Interviewer: How does a small protein grip a surface that mixes an exposed tryptophan, leucines, charged arginines and bare backbone? That is the problem at this site on a Pseudomonas phage neck terminator protein.

The target sequence: MIPTTLEALQATVVAWCGAVTGRETIVENEGGPPPAAPYLSLSIRSCTPLQRDRVEVDRQDETISTLHRVVFRLALSGGQAMSDAARLRASLWSARRWRDLWTMAGLGAVTAIHNLSALETGRIRARAEFQLTLHAVITTASRPEYFTTQRIDLYETDQGRVATVDTCGDC

The starting minibinder: SDFEETKKEVEEALKKKSDEEKEEVFRLVSKITDDPEEALYYLQNFVFGDKELTFYILKILAQ

Predicted complex (target, then binder):
Amino acid sequence: MIPTTLEALQATVVAWCGAVTGRETIVENEGGPPPAAPYLSLSIRSCTPLQRDRVEVDRQDETISTLHRVVFRLALSGGQAMSDAARLRASLWSARRWRDLWTMAGLGAVTAIHNLSALETGRIRARAEFQLTLHAVITTASRPEYFTTQRIDLYETDQGRVATVDTCGDC
Amino acid sequence: SDFEETKKEVEEALKKKSDEEKEEVFRLVSKITDDPEEALYYLQNFVFGDKELTFYILKILAQ
């Protein structure tokens, strides 16, 4: 069992969504304008630790690893949104085909597909979404406050000097 | 249906697992959920996914 990062898990879900649907797949909260429809927008609804943290100290960094429940929201906009969502959801019954994802995480609950298509300004806006729960061991790097050794290399520049400050805390 | 097809595939794959592993997986899944679809997802994880990760997940969820 190998811990992953939330970023790696999300990237793997993005790849799965794109491979099954052929849609441009984006992470909703990364900024920038959305692409032209049709597309799929992925977001994390929640990321909840399910046990106490396992703390691993490596040199000057403390690594926290714990099992998390990660709920993804998969929102399909434009095109055949309901049909593509149905195909995507159905592909979860082919776990051996998506081995990279299923070795990184375990599948949990999957919601029904919600048809969120609406009439807007005289046009039908096709939209469908569902939620996918994955369980994964997530590693979060942290910088423990009680390890406060800092080194600033002393060097001389044309415009100034930088003093070395050794703050090797009280340890 | 996709559920029934997957159920058959999982049942065949379970024949390759030891009786001890199967008994443990069924016990844990029963504690976690009554939903047959969710249960099948967990069994699918066990037979086709990472077995060690699956047991780790199930033990925590069933506590």

Designer: It has to cover oily groups while giving polar ones partners in place of water. Every structure and outcome here is computed, and none comes from a measurement. At the start, the binder's first and third helices meet target Trp93, and its fourth lies across the target's strands.

Interviewer: Take Leu40Ile/Asn45Gly/Phe48Val in the third helix. Leu40 touches target Trp93, Asn45 hydrogen-bonds to the backbone of target Leu107, and Phe48 rests on target Arg96. Is the change predicted to favour binding?

Designer: No, it is strongly unfavourable, and no reliable binding arrangement emerges. Glycine cannot supply that side-chain hydrogen bond, though any of the three substitutions could be responsible.

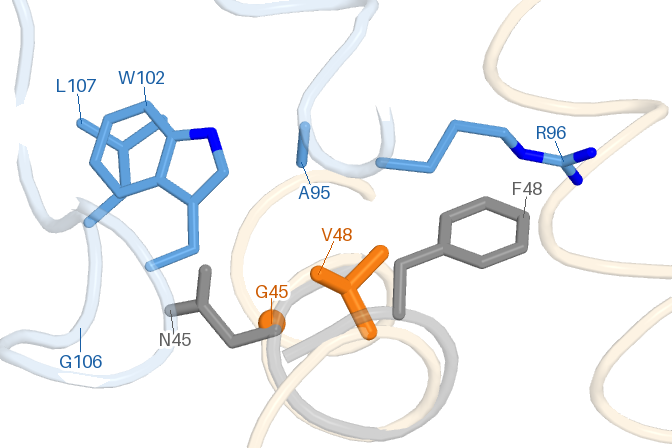
Phe48Val and Asn45Gly overlaid on the earlier pose near target Arg96 and Leu107, with old side chains gray, new ones orange and target residues blue. Dashes in these pictures mark polar contacts in a single prediction; the text follows the consensus of the predictions, so the two can differ.

Interviewer: Binder Asp50, in a loop, only grazes target Met1, Trp102 and Thr103. Does Asp50Pro reduce predicted affinity?

Designer: Yes, it reduces it. Proline settles against target Thr103, so the contacts don't explain the decline.

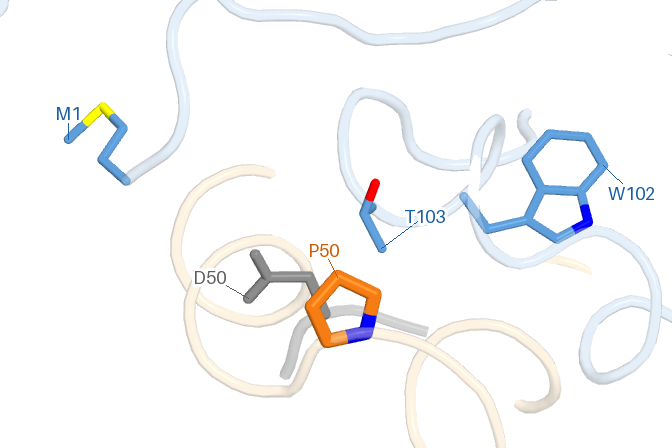
Asp50Pro beside target Met1, Trp102 and Thr103.

Interviewer: Leu61, in the binder's fourth helix, brushes target Leu50, Arg69 and His135. Is Leu61Met expected to bind better than the running best?

Designer: No, it is a poorer binder in the model. Methionine lies against target His135, and binder Glu52 gains a hydrogen bond to the backbone of target Met1. Ordering a flexible side chain may cost more than these contacts return.

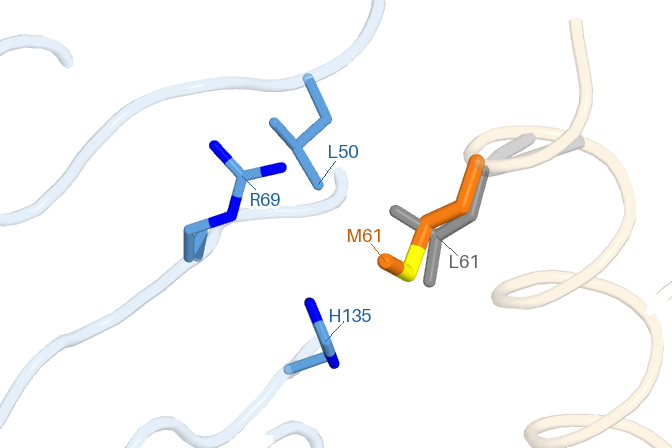
Leu61Met near target Leu50, Arg69 and His135.

Interviewer: In the first helix, Thr6 touches target Trp93 and hydrogen-bonds to its backbone. Is Thr6Leu favourable?

Designer: No, it is predicted to be unfavourable. Leucine still touches the tryptophan, without the hydrogen bond. Binder Asp50 gains a backbone bond to target Trp102, but binder Phe3 and Leu40 leave Trp93, and binder Glu37 loses its salt bridge to target Arg89. The extra bulk probably crowds this cluster.

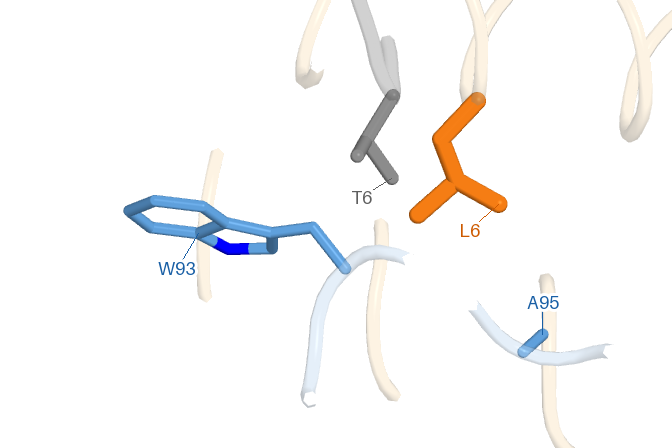
Thr6Leu beside target Trp93 and Ala95.

Interviewer: Consider Tyr41Leu/Glu52Arg/Leu53Met. Tyr41 contacts target Trp93, Leu107 and Val110, Glu52 skims target Met1, and Leu53 meets target Met1 and Ala105. Does this lower affinity?

Designer: Yes, computed affinity falls. Leu41 contacts target Leu92, Trp93 and Leu107, Met53 reaches target Met1 and Val137, and Arg52 finds no lasting partner. Their separate effects are unresolved.

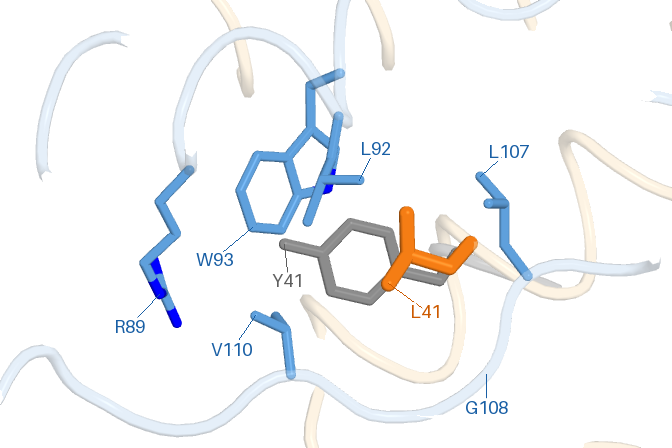
Tyr41Leu among target Leu92, Trp93, Leu107 and Val110.

Interviewer: What about Glu52Gln alone, where the glutamate hardly reaches target Met1? Does it bind better than the running best?

Designer: No, it is predicted to bind less well. Glutamine hydrogen-bonds to the backbone of Met1, while binder Ile60 loses target Leu50. The negative charge may be useful near the target chain's amino terminus.

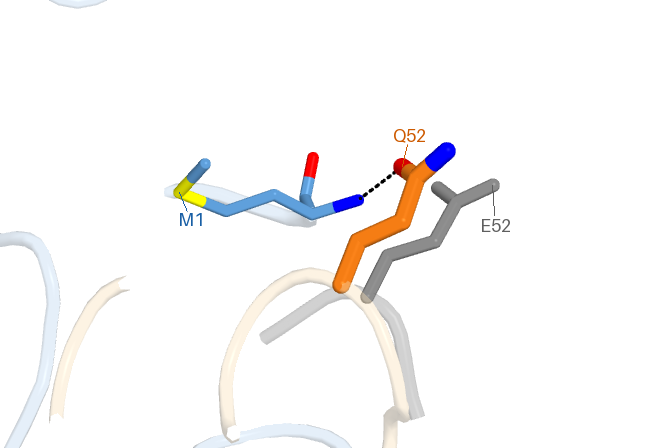
Glu52Gln beside target Met1.

Interviewer: Thr6Ala replaces the threonine that hydrogen-bonds to target Trp93. Is that favourable for binding?

Designer: Yes, the prediction is favourable, and this becomes the running best. Alanine keeps contact with Trp93. Binder Gln44 shifts its hydrogen bond from the backbone of target Leu92 to that of Trp93, and binder Ile60 loses target Leu50. Given the leucine result, a small, helix-friendly side chain seems to matter more than threonine's hydroxyl.

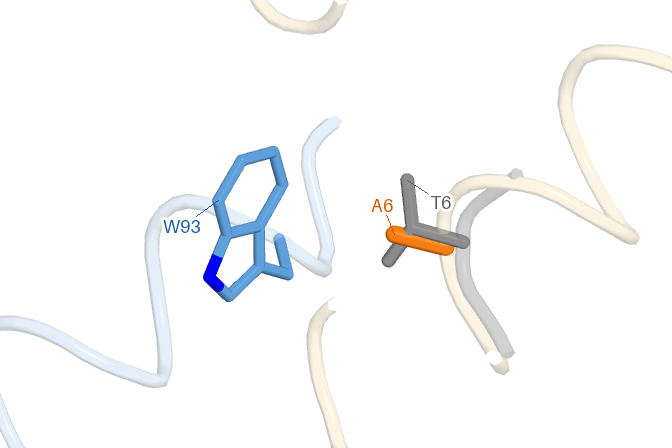
Thr6Ala beside target Trp93.

Interviewer: On that design, take Glu38Met/Ile60Leu/Leu61Met. Glu38 grazes target Gly108, Ile60 sits against target Gln51 and Leu67, and Leu61 brushes the patch around target His135. Does affinity drop?

Designer: Yes, predicted affinity drops sharply, with no dependable pose to inspect. Leu61Met is unfavourable alone and may contribute, but the other substitutions aren't isolated.

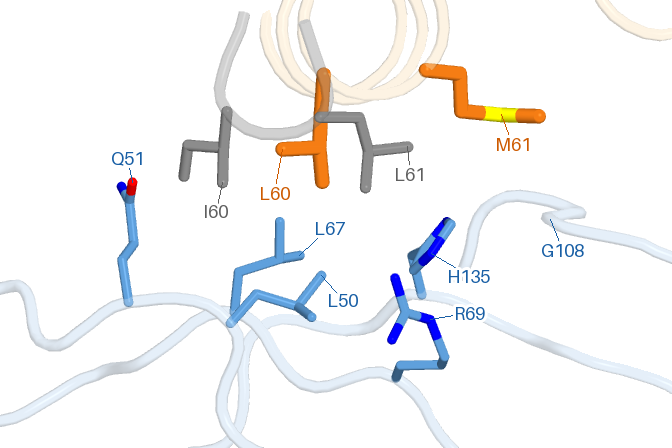
Ile60Leu and Leu61Met near target Leu50, Gln51, Leu67 and His135.

Interviewer: Asp50Phe puts a ring where aspartate skims target Met1, Trp102 and Thr103. Is this version the better binder?

Designer: No, it is modelled as poorer than the running best. Phenylalanine reaches target Met1 and Ile2, but contact at the chain's end may be too exposed to repay replacing a loop-friendly aspartate.

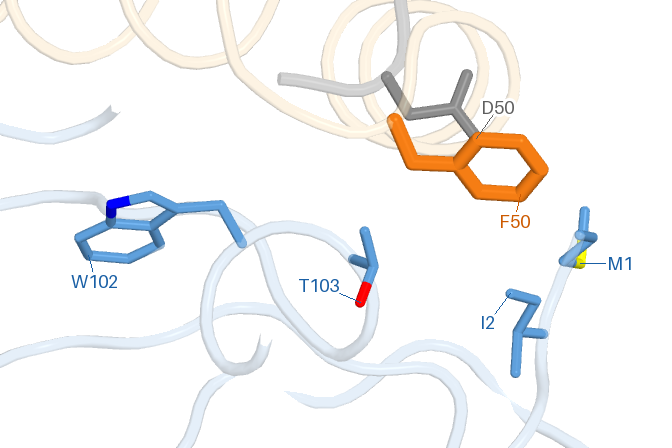
Asp50Phe near target Met1, Ile2, Trp102 and Thr103.

Interviewer: In Tyr41Asp/Tyr42Leu/Leu53Phe, the old Tyr41 touches target Trp93, Leu107 and Val110, Tyr42 covers target Gly108, and Leu53 meets target Met1 and Ala105. Is the combination favourable?

Designer: No, it is computed to be very unfavourable, and the binder cannot be placed with confidence. Burying aspartate's charge among oily residues is a plausible cause, though the other substitutions may share the blame.

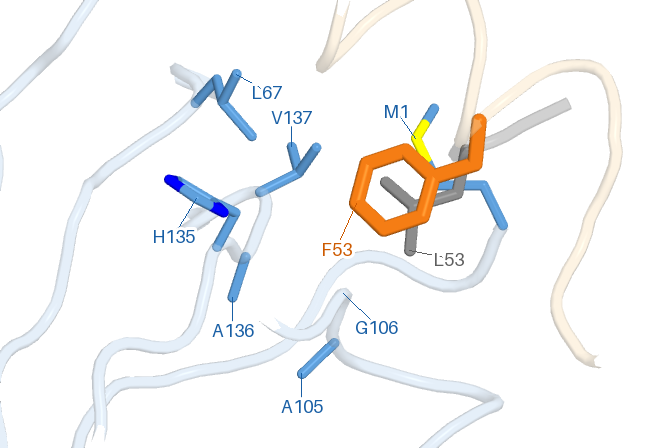
Leu53Phe near target Met1, Ala105 and Val137.

Interviewer: Tyr41Ala/Tyr42Lys/Tyr56Lys changes those same two tyrosines, plus Tyr56, which lies on target Met1, Leu67 and Val137. Does it reduce affinity?

Designer: Yes, by a large predicted margin, again without a trustworthy pose. Removing three rings and adding two charges probably leaves the target's nonpolar surface poorly covered.

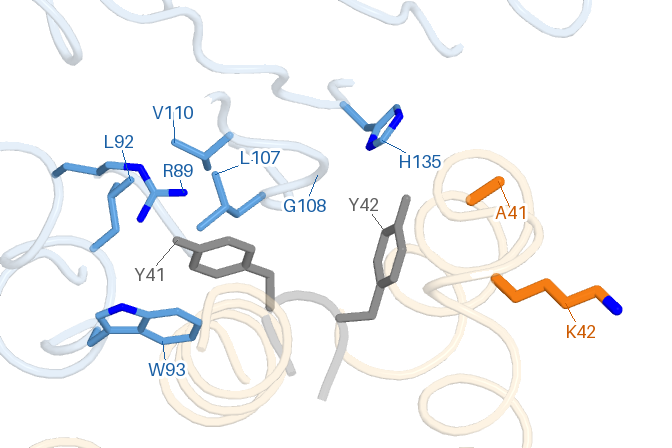
Tyr41Ala and Tyr42Lys overlaid on the earlier pose near target Trp93, Leu107 and Gly108.

Interviewer: Tyr41Leu/Asp50Pro/Tyr56His changes the tyrosine on target Trp93 and Leu107, the aspartate near target Thr103, and the tyrosine on target Met1, Leu67 and Val137. Does it beat the running best?

Designer: Yes, it is the better predicted binder, and all three substitutions carry forward. Leu41 contacts target Leu92 and Leu107, Pro50 grazes target Trp102 and Thr103, and His56 keeps Met1 and Leu67. Binder Glu38 gains target Ala109, and binder Ile60 regains target Leu50. Tyr41Leu and Asp50Pro each appear in a poorer design, so context seems to matter, and no single substitution can take the credit.

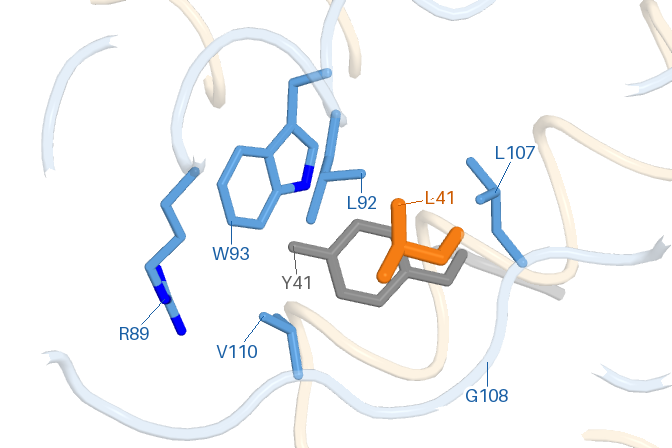
Tyr41Leu near target Leu92, Trp93 and Leu107.

Interviewer: Binder Ile60 now rests on target Leu50 and Leu67. Is Ile60Thr favourable?

Designer: Yes, the model favours it, making it the running best. Threonine keeps both contacts, while binder Leu41 loses target Leu92, so contacts don't explain the gain. A smaller, more polar residue may suit this end of the fourth helix.

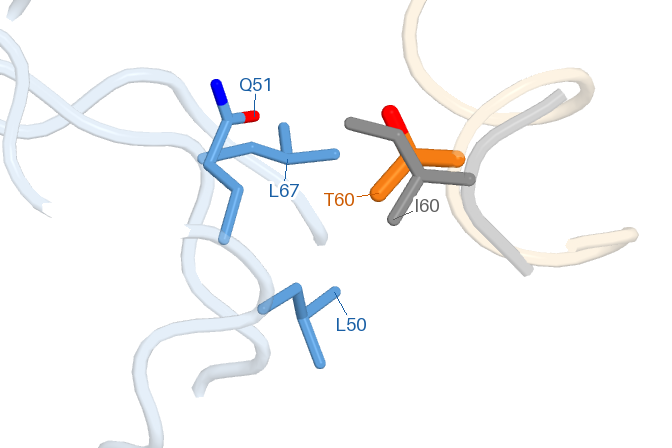
Ile60Thr beside target Leu50, Gln51 and Leu67.

Interviewer: Asp2, early in the binder's first helix, touches target Trp93. Does Asp2Val weaken binding?

Designer: No, expected affinity stays about the same, and the running best keeps aspartate. Valine touches target Ala90 instead, and binder Leu41 regains target Leu92. This position appears tolerant.

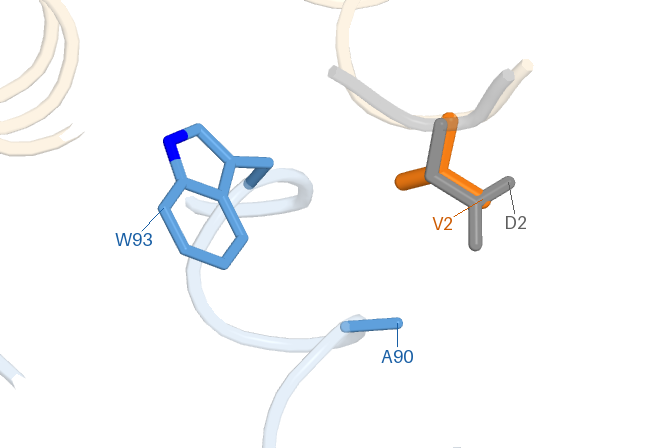
Asp2Val near target Ala90 and Trp93.

Interviewer: Binder Phe48 lies against target Ala95 and Arg96. Is the Phe48Leu design a better binder than the running best?

Designer: No, it is predicted to be far poorer. Leucine keeps Ala95 but loses Arg96, and binder Glu9 also stops resting against that arginine. Binder Gln44 trades contact with target Trp93 and Ala95 for Trp102. The ring probably holds the arginine in place, perhaps through cation–pi attraction.

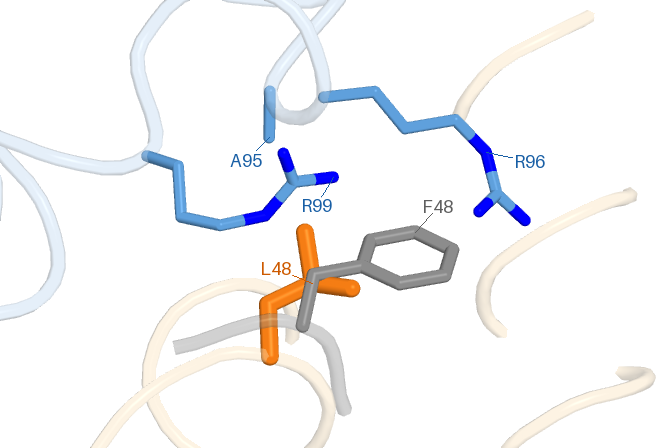
Phe48Leu near target Ala95, Arg96 and Arg99.

Interviewer: Is Phe48Ile, replacing the same ring on target Ala95 and Arg96, favourable?

Designer: No, it is strongly unfavourable in the prediction. Isoleucine touches only Ala95, and binder Glu9 loses its salt bridge to Arg96. Together, these two designs suggest that oiliness cannot replace a broad aromatic face.

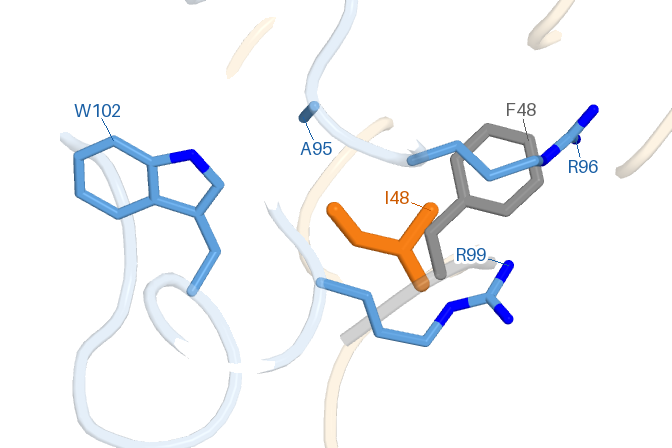
Phe48Ile near target Ala95, Arg96 and Trp102.

Interviewer: Take Asp2Glu/Ala6Asn/His56Gln. Asp2 and Ala6 touch target Trp93, while His56 now contacts target Met1 and hydrogen-bonds to target Gln51. Does this reduce affinity?

Designer: Yes, modelled affinity falls. Glu2 makes only glancing contact, Asn6 hydrogen-bonds to the backbones of target Trp93 and Ala95, and Gln56 keeps Met1 but loses Gln51. The new bonds apparently fail to offset the losses, which include binder Gln44's contact with Trp93.

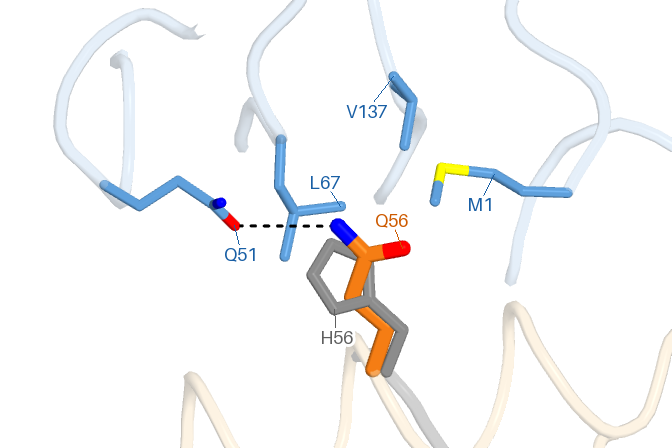
His56Gln near target Met1, Gln51 and Leu67.

Interviewer: With His56Trp alone, replacing that partner of target Met1 and Gln51, is binding better than in the running best?

Designer: No, it is expected to be poorer. Tryptophan covers target Met1, Leu67 and Val137 but lacks the hydrogen bond, and binder Gln44, Pro50 and Leu53 each lose a contact. The larger ring may nudge the binder out of place.

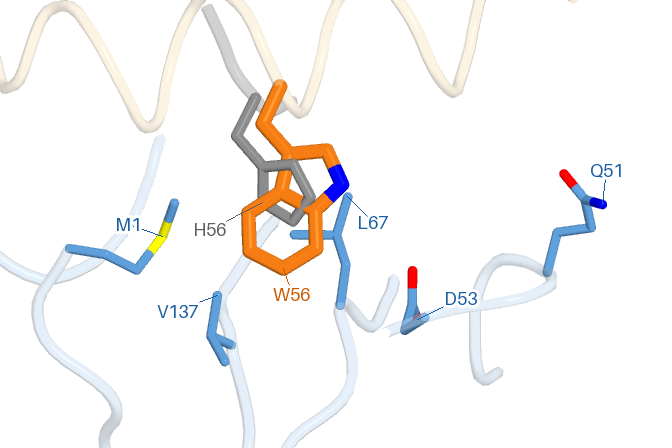
His56Trp among target Met1, Gln51, Leu67 and Val137.

Interviewer: In Ala6Glu/Glu37Gln/Ile57His, the old Ala6 and Glu37 touch target Trp93, Glu37 pairs with target Arg89, and Ile57 sits on target Leu67 and His135. Is this favourable?

Designer: No, it is predicted to be highly unfavourable, with no convincing pose. Crowding the tryptophan, removing a salt bridge and making an oily contact polar could each contribute.

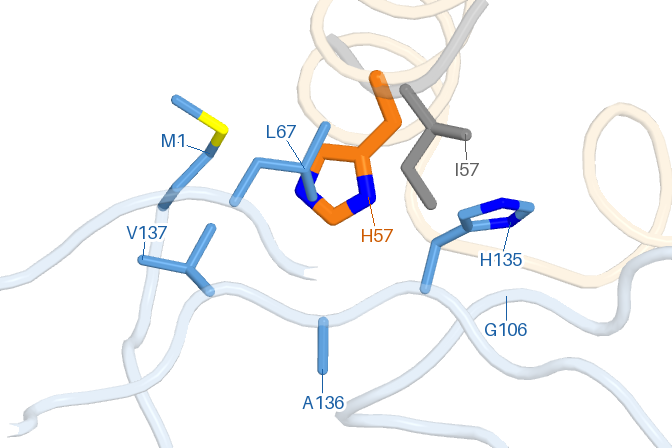
Ile57His overlaid on the earlier pose near target Leu67 and His135.

Interviewer: Which design is best overall?

Designer: The one carrying Thr6Ala/Tyr41Leu/Asp50Pro/Tyr56His/Ile60Thr. It is predicted to bind far better than the start, with a confidently modelled interface.

Its sequence: SDFEEAKKEVEEALKKKSDEEKEEVFRLVSKITDDPEEALLYLQNFVFGPKELTFHILKTLAQ

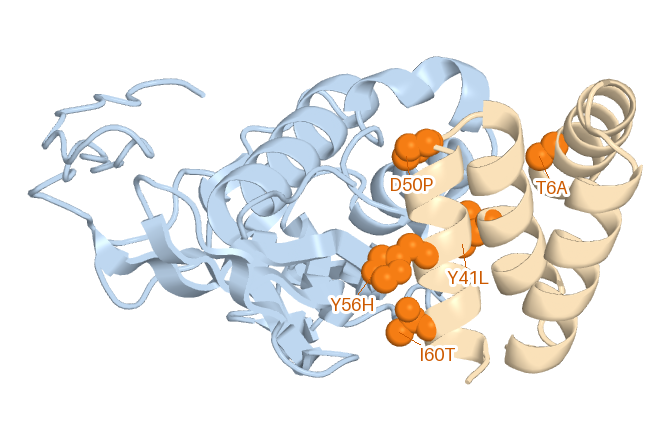
The whole final complex, with the target pale blue, the binder pale orange and side chains that differ from the start as orange spheres.

Interviewer: What does this target want from a binder?

Designer: The predictions favour a close fit around target Trp93, built from binder Phe3, Ala6, Glu37, Leu40, Leu41 and Gln44, with a small residue at position 6. They also favour an aromatic ring at binder position 48, against target Arg96.

The best model pairs binder Glu9 and Glu37 with target Arg96 and Arg89, and the amides of binder Gln44 and Asn45 with the backbones of target Leu92 and Leu107. Nonpolar side chains at binder positions 41, 53 and 57 cover the target's strands and adjoining loop. No single substitution tests those roles, so they are less certain. In the fourth helix, histidine at 56, bonded to target Gln51, fares better than tryptophan, and threonine at 60 better than isoleucine.

The predictions argue against bulk at binder position 6, aliphatic residues at 48 and, more tentatively, charge at 41. They also warn against adding contacts for their own sake, especially at the expense of the fit around target Trp93 and Arg96.